# Editing a nanobody against archaeal Rpo5

The target is the archaeal DNA-directed RNA polymerase subunit Rpo5.

Target sequence: MKKIDPTHHELVPEHVVLEEEEVEDLLQIYNITRDKLPLIKAADPVVKAIGARPGQVVKIIRRGSPAGEAVTYRLIIK

Starting nanobody, numbered sequentially along its chain: QVQLQESGGGLVQAGGSLRLSCAASGSVLDYDNYGWYRQAPGKQREFVAISAADFEPYAGSVKGRFTISRDNAKNTVYLQMNSLEPEDTAVYYCNVLTEYGNYWGQGTQVTVSA

Predicted starting complex, target first:
Amino acid sequence: MKKIDPTHHELVPEHVVLEEEEVEDLLQIYNITRDKLPLIKAADPVVKAIGARPGQVVKIIRRGSPAGEAVTYRLIIK
Amino acid sequence: QVQLQESGGGLVQAGGSLRLSCAASGSVLDYDNYGWYRQAPGKQREFVAISAADFEPYAGSVKGRFTISRDNAKNTVYLQMNSLEPEDTAVYYCNVLTEYGNYWGQGTQVTVSA
């Protein structure tokens, strides 16, 4: 039986864990604090698959043909 | 509902130390994200530190000088601030971020004199 890797499913966008320096830059660019980020659960299958943990920030990259690339960021909570 | 009360602020000389406390009441869990933020006069609120399970990131400007910790038995989070500089002058806010809500205390003033 073939296991489905949630990080490579066609409907699942790419998730990349940001380094803390990148998070600091991101927050300064958007002039927001960390608590203002949208949330994602540590139990999320993609978050688990990439080994990310609470308190980290993930970059989510969606690539669609009509809209091009869309990037969002989420703070991991438990 | 979560209610937060900060304490431990005050006036301190540059190079000195302070320990802030934030007592939480209500339904908070050991793995919720506890944090400290601060707002200096005329500036926007900025991130200082969080404690999130086993991960404790700090703002670059305070790294090595400030330490976040918590006492789960007292439902209290702390910020130990060493080697204080006048630039650390601000109102310091405690924050708890859960899947159910984003909760803030009223703040405690820290003033660092040259």

All structures and binding outcomes here are computed predictions, not measurements.

## The CDR2 and CDR1 loops

Trial 1. What verdict would you give the binder's CDR2 edits A52I and F55N for binding the target?

Prediction: Unfavourable; binding goes down. Originally, binder Ala52 rests against target Pro54, and binder Phe55 covers target Glu20, Arg53, Gly55 and Gln56. The variant has no reliable bound arrangement, perhaps through crowding at 52 or loss of the ring at 55. The starting nanobody remains the working design.

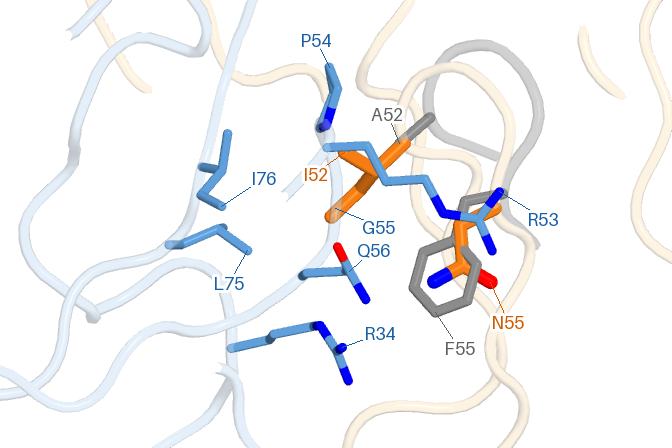
F55N and A52I overlaid on the earlier pose near target Arg53, Pro54 and Gln56, with old side chains gray, new ones orange and target residues blue. Only one of the repeated predictions is pictured each time, with dashes for its possible hydrogen bonds; the text counts only contacts that most of the models share.

Trial 2. Would Y31D in CDR1 tighten or loosen the grip on the target?

Prediction: Tighten it greatly. Binder Tyr31 lies against target Lys78. Aspartate keeps that contact and adds a salt bridge, so pairing opposite charges is the likely benefit. Binder Ile50 also settles against target Arg34. Y31D enters the working design.

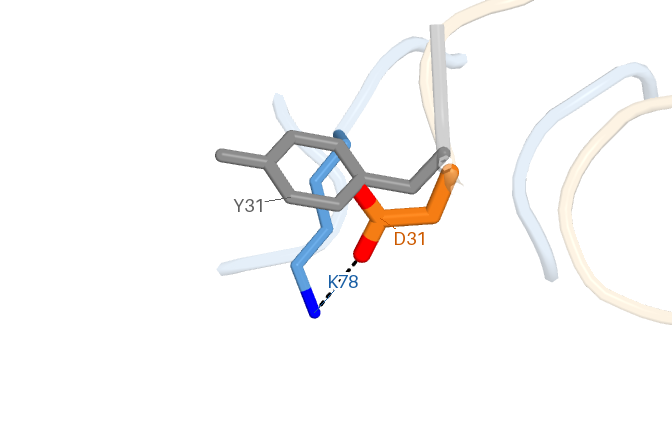
Y31D beside target Lys78.

## CDR3 and binder position 33

Trial 3. In your opinion, does L97A in CDR3 push the binder's affinity up or down?

Prediction: Down. Binder Leu97 meets the hydrophobic target residues Leu39 and Ile77, whereas alanine only grazes Ile77 and is probably too short to fill the space. Binder Asn33 gains contact with that isoleucine, but binder Tyr37 leaves target Thr33, and binder Asn102 loses its hydrogen bond to target Asp35. The working design keeps Leu97.

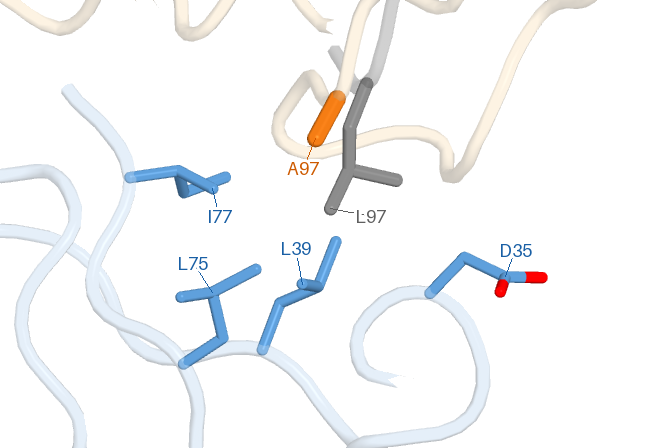
L97A among target Asp35, Leu39, Leu75 and Ile77.

Trial 4. Does N102L in CDR3 leave the binder's affinity intact?

Prediction: No, affinity drops sharply. Binder Asn102 hydrogen-bonds to target Asp35, and with leucine no convincing complex emerges. Leucine is similar in size, but its side chain cannot donate a hydrogen bond, which probably makes it a poor neighbour for a carboxylate. The edit is discarded.

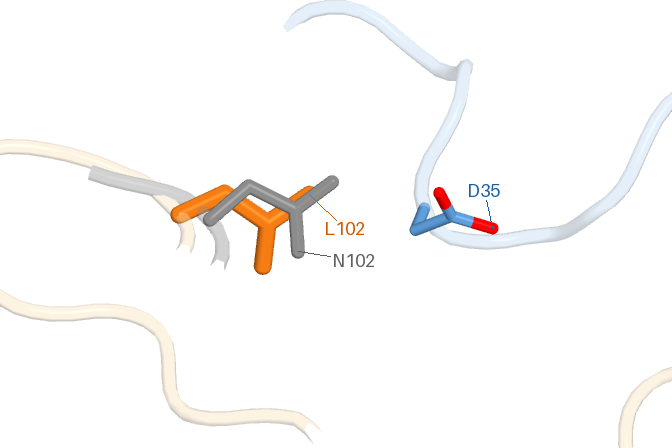
N102L beside target Asp35.

Trial 5. Does the variant with N33L in CDR1 and N102S weaken or strengthen association with the target?

Prediction: It does neither. Binder position 33 trades a hydrogen bond to the backbone of target Ile76 for packing against target Gly55 and Leu75. Binder Ser102, small and polar, keeps the hydrogen bond to target Asp35.

Elsewhere, the framework gains packing on target Asn31 and Thr33, while binder Tyr37 releases target Asp35 and binder Asp54 loses its salt bridge to target Arg53. Gains and losses may cancel, and neither edit is kept.

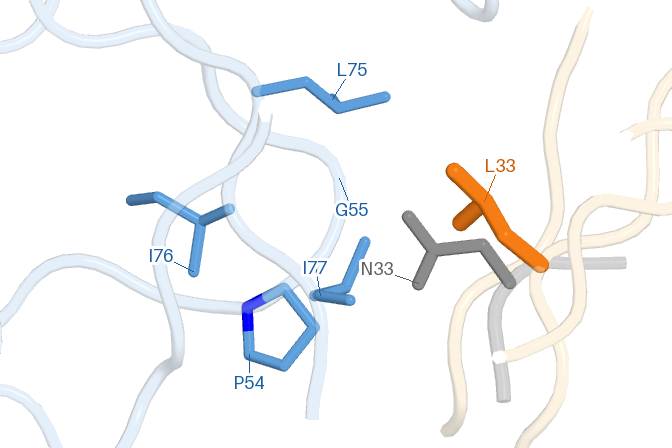
N33L near target Gly55, Leu75 and Ile76.

Trial 6. What do N33L and N102F do to the binder's affinity?

Prediction: They lower it greatly. The original asparagines bond to the target's Ile76 backbone and Asp35, but this variant cannot be placed with confidence. It differs from the previous variant only at 102, which points to phenylalanine, bulky and nonpolar, as the problem. Both edits are dropped.

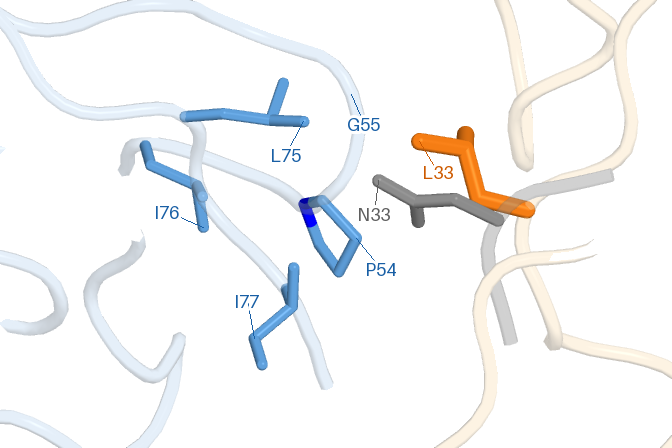
N33L with target Pro54, Leu75 and Ile77.

Trial 7. What verdict would you give the CDR3 edits N95Q and N102T?

Prediction: Very unfavourable; binding goes far down. Binder Asn95 only brushes target Asp35, the hydrogen-bond partner of binder Asn102. Threonine could in principle keep that bond, yet no dependable complex results. Its branching or the longer glutamine might interfere; the pair cannot tell us which. Neither is kept.

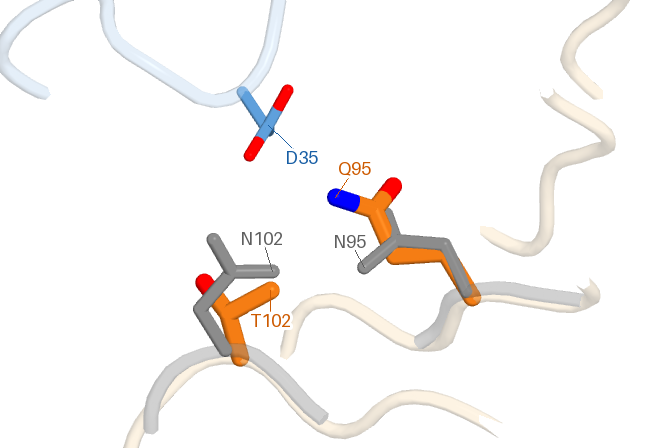
N102T and N95Q around target Asp35.

## The CDR1 and CDR2 contact surface

Trial 8. Would N33H and F55Y tighten or loosen the grip on the target?

Prediction: Tighten it. Binder His33 retains asparagine's hydrogen bond to the target's Ile76 backbone and adds packing against target Leu75 and Ile77. Binder Tyr55 still covers target Glu20, Gly55 and Gln56, though no longer Arg53, and gains a hydrogen bond to Glu20.

Both side chains combine a ring with a polar group, which may outweigh binder Leu97 easing away from target Leu39 and Ile77. The credit cannot be divided, and both edits join the working design.

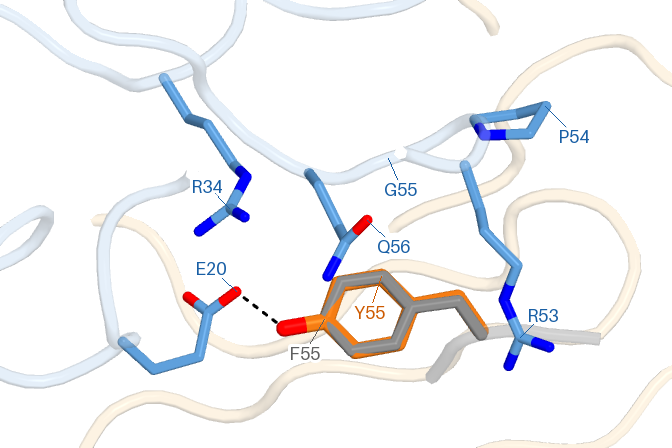
F55Y near target Glu20, Gly55 and Gln56.

Trial 9. Do you think D31Y pushes the binder's affinity up or down?

Prediction: Far down. The salt bridge from binder Asp31 to target Lys78 disappears, and the restored tyrosine finds no lasting contact. Binder His33 also slips off target Leu75. This reversal supports the charge-pairing explanation, and Asp31 stays.

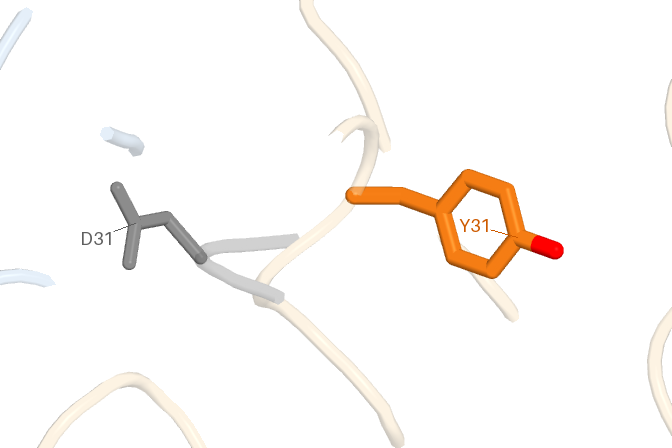
D31Y with the old binder overlaid on the new pose and no target residue close enough to draw.

Trial 10. Do D31E and A52L leave the binder's affinity intact?

Prediction: No, affinity drops steeply. Binder Asp31 pairs with target Lys78, while binder Ala52 skims target Pro54 and Gly55. The variant's placement is uncertain. Glutamate keeps the charge, so its extra length or leucine's bulk may be responsible. Both edits are set aside.

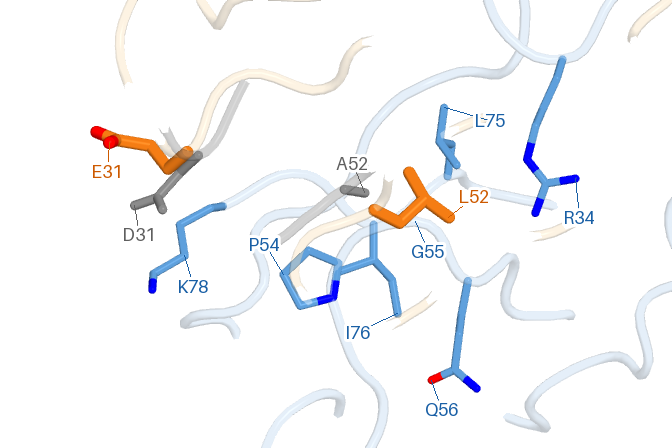
D31E and A52L overlaid on the earlier pose near target Pro54, Gly55 and Lys78.

## Across CDR2 and CDR3

Trial 11. Does P57G in CDR2 weaken or strengthen association with the target?

Prediction: It weakens it greatly. Binder Pro57 sits against target Glu20 and Arg34, whereas glycine hardly reaches Glu20. Binder Tyr55 also loses its packing on that glutamate, and binder Tyr37 its hold on target Asp35. Proline probably supplies both contact surface and rigidity, and it is retained.

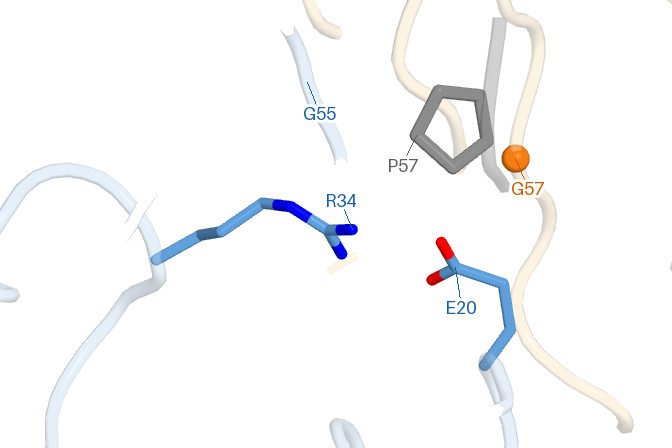
P57G near target Glu20, Arg34 and Gly55.

Trial 12. What do D54Q and L97I do to the binder's affinity?

Prediction: They lower it sharply. Neutral glutamine gives up binder Asp54's salt bridge to target Arg53. Binder Ile97 meets target Asp35 and Leu39 more closely than leucine does, and binder Trp104 gains a hydrogen bond to that aspartate. However, binder His33 and Tyr37 lose their hydrogen bonds to the target backbone. The polar losses seem to dominate, and neither edit is kept.

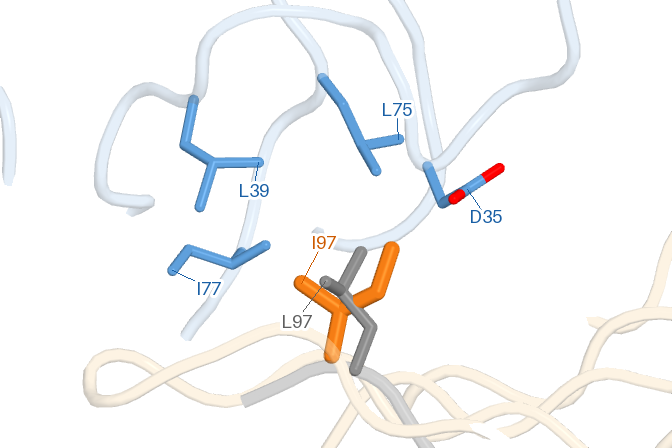
L97I among target Asp35, Leu39, Leu75 and Ile77.

Trial 13. What verdict would you give Y55A with N102L?

Prediction: Very unfavourable; binding falls heavily. The edits remove binder Tyr55's ring and the groups that hydrogen-bond to target Glu20 and Asp35, leaving no trustworthy complex. N102L is already damaging alone, so alanine's own cost is unknown. The working design is unchanged.

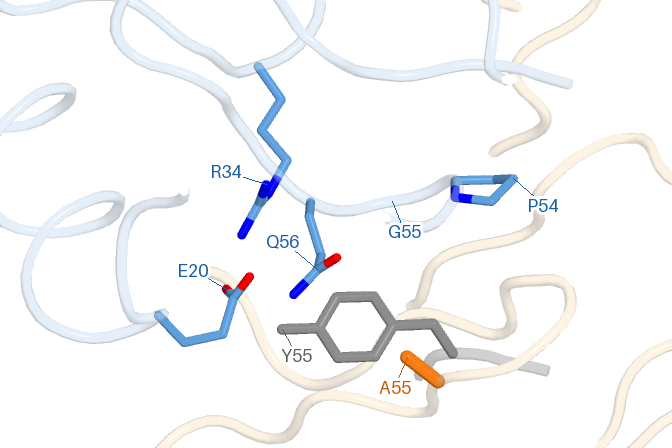
Y55A near target Glu20, Gly55 and Gln56.

Trial 14. Would Y55R and L97Y tighten or loosen the grip on the target?

Prediction: Loosen it greatly. Arginine replaces the binder's ring over target Gly55 and Gln56, and a large tyrosine replaces a leucine lightly touching target Leu39, Leu75 and Ile77. With no settled binding geometry, contacts cannot show which matters more. Both edits are discarded.

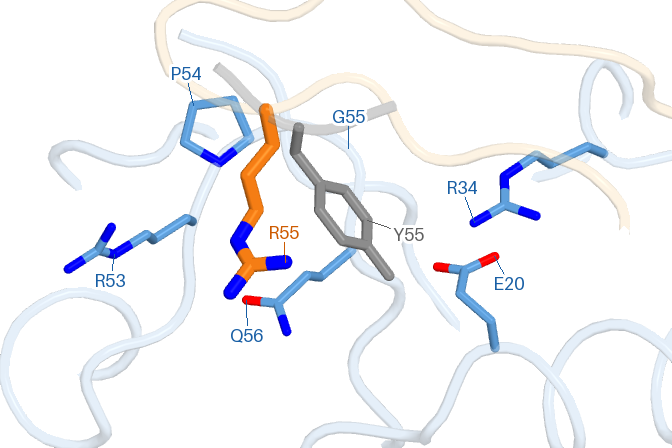
Y55R near target Glu20, Arg34 and Arg53.

Trial 15. In your view, does Y55R alone push affinity up or down?

Prediction: Far down. Arginine might seem a natural partner for target Glu20, yet this edit alone leaves the binder without a reliable placement. A flexible, charged chain probably cannot replace tyrosine's flat packing surface, and nearby target Arg34 may repel it. Binder Tyr55 stays.

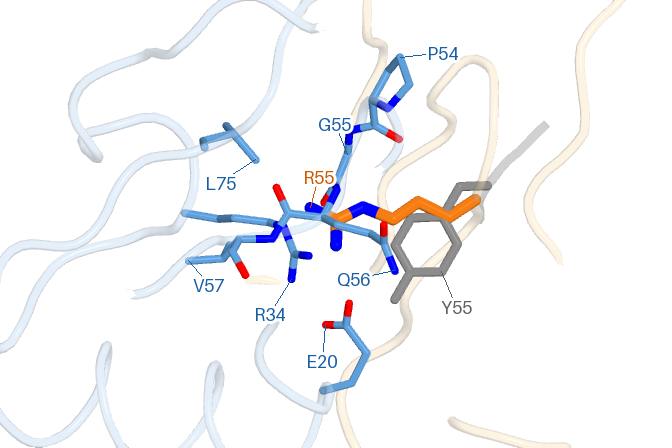
Y55R overlaid on the earlier pose near target Glu20, Arg34 and Gln56.

## Around the three loops

Trial 16. Do L29S in CDR1 and A53D in CDR2 leave the binder's affinity intact?

Prediction: No, affinity actually increases. Binder position 29 has no stable target contact before or after. Binder Ala53 has none either, but Asp53 rests against target Pro54 and forms a salt bridge to target Lys78. That suggests a reason for the gain, although L29S may contribute indirectly. Both edits enter the working design.

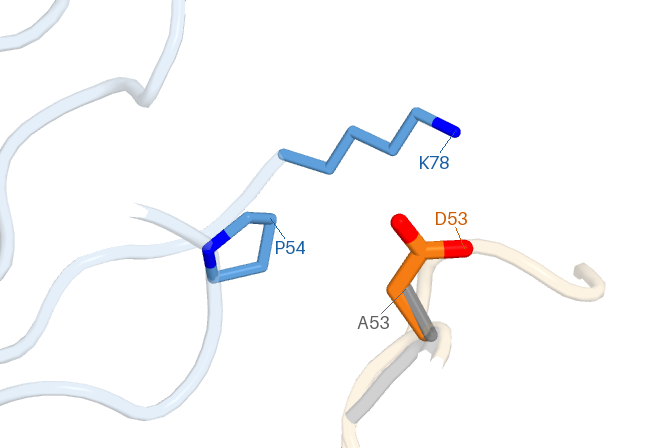
A53D beside target Pro54 and Lys78.

Trial 17. Does the variant with I50E in CDR2 and T98I in CDR3 weaken or strengthen association?

Prediction: It weakens it greatly. Binder Ile50 only grazes target Arg34 and Gly55, as binder Thr98 does target Leu39 and Ile77. The variant yields no convincing complex, which such faint contacts do not explain. Neither edit is kept.

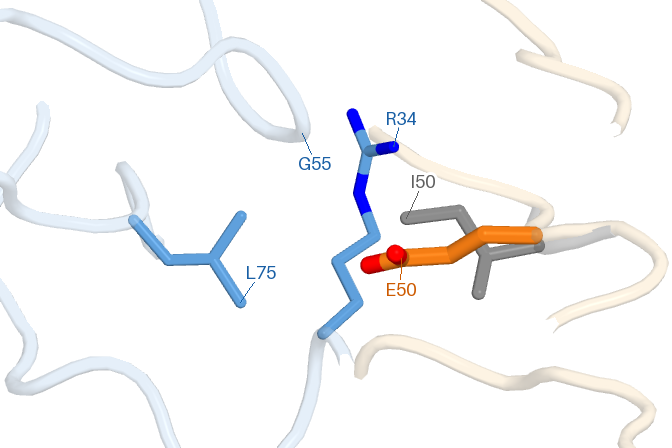
I50E overlaid on the earlier pose near target Arg34, Gly55 and Leu75.

Trial 18. What do H33L and L97I do to the binder's affinity?

Prediction: They lower it sharply. Binder Leu33 still meets target Leu75 but loses histidine's contact with target Ile77 and its bond to the Ile76 backbone. Binder Ile97 again moves closer to target Asp35 and Leu39. Despite added packing elsewhere, the binder's framework residues Tyr37 and Phe47 release target Asp35 and Arg34, respectively. The new packing apparently cannot repay these losses, and both edits are dropped.

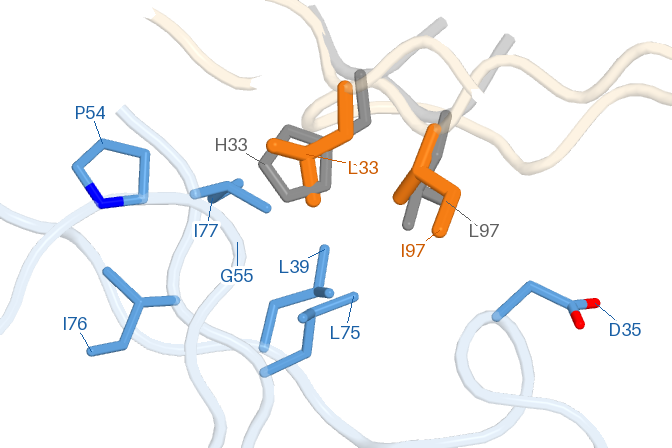
H33L and L97I among target Asp35, Leu39, Leu75 and Ile76.

Trial 19. What verdict would you give D54S with N102I?

Prediction: Very unfavourable; binding goes far down. Binder Asp54 now only brushes target Arg53, while binder Asn102 still bonds to target Asp35. The variant cannot be placed reliably, which fits the other nonpolar replacements at 102, though D54S may share the blame. Neither edit is kept.

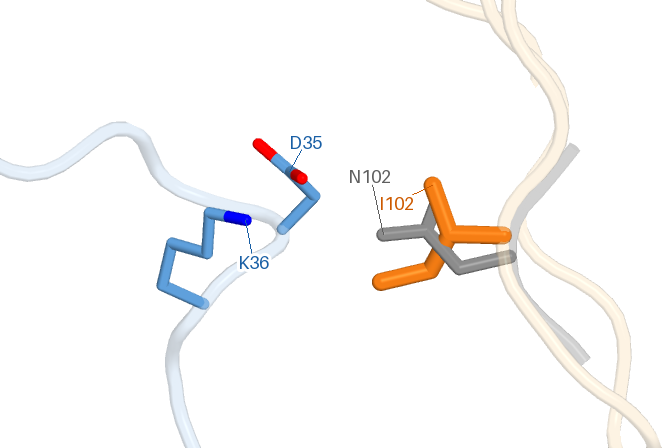
N102I beside target Asp35 and Lys36.

## The whole interface

The best design comes from trial 16 and carries L29S, Y31D, N33H, A53D and F55Y. It is predicted to bind far better than the starting nanobody, with a confidently modelled interface.

Final sequence: QVQLQESGGGLVQAGGSLRLSCAASGSVSDDDHYGWYRQAPGKQREFVAISADDYEPYAGSVKGRFTISRDNAKNTVYLQMNSLEPEDTAVYYCNVLTEYGNYWGQGTQVTVSA

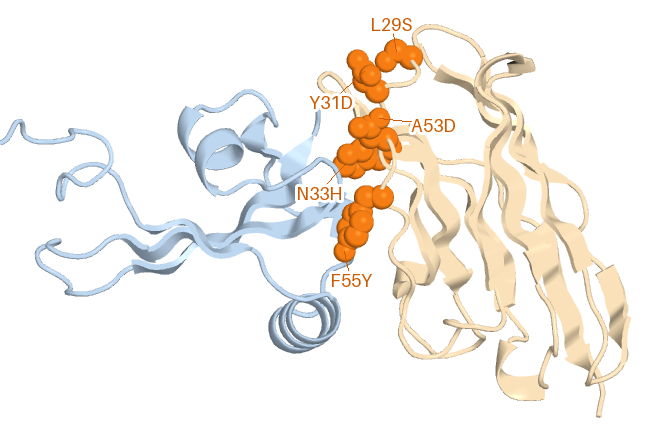
The whole final complex, with the target pale blue, the binder pale orange and side chains that differ from the start as orange spheres.

The predictions favour aspartate facing target Lys78, most clearly at binder position 31 and probably at 53 too. They also favour rings that can hydrogen-bond, introduced here as a pair: histidine at 33 for the target's Leu75 to Ile77 strand, and tyrosine at 55 for target Glu20. Binder position 57 suits proline, and 102 suits a compact hydrogen-bond donor for target Asp35, such as asparagine or perhaps serine.

Around these, the binder's framework residues Tyr37, Gln44, Phe47 and Trp104 hold the target between Asn31 and Asp35, while binder Glu99 pairs with target Lys41.

The predictions argue against nonpolar side chains at binder position 102, arginine at 55, glycine at 57 and alanine at 97. Larger residues at 52 and isoleucine at 97 also look risky, though they appear only alongside other edits. Above all, the modelled outcomes favour adding contacts while preserving the hydrogen bonds already in place.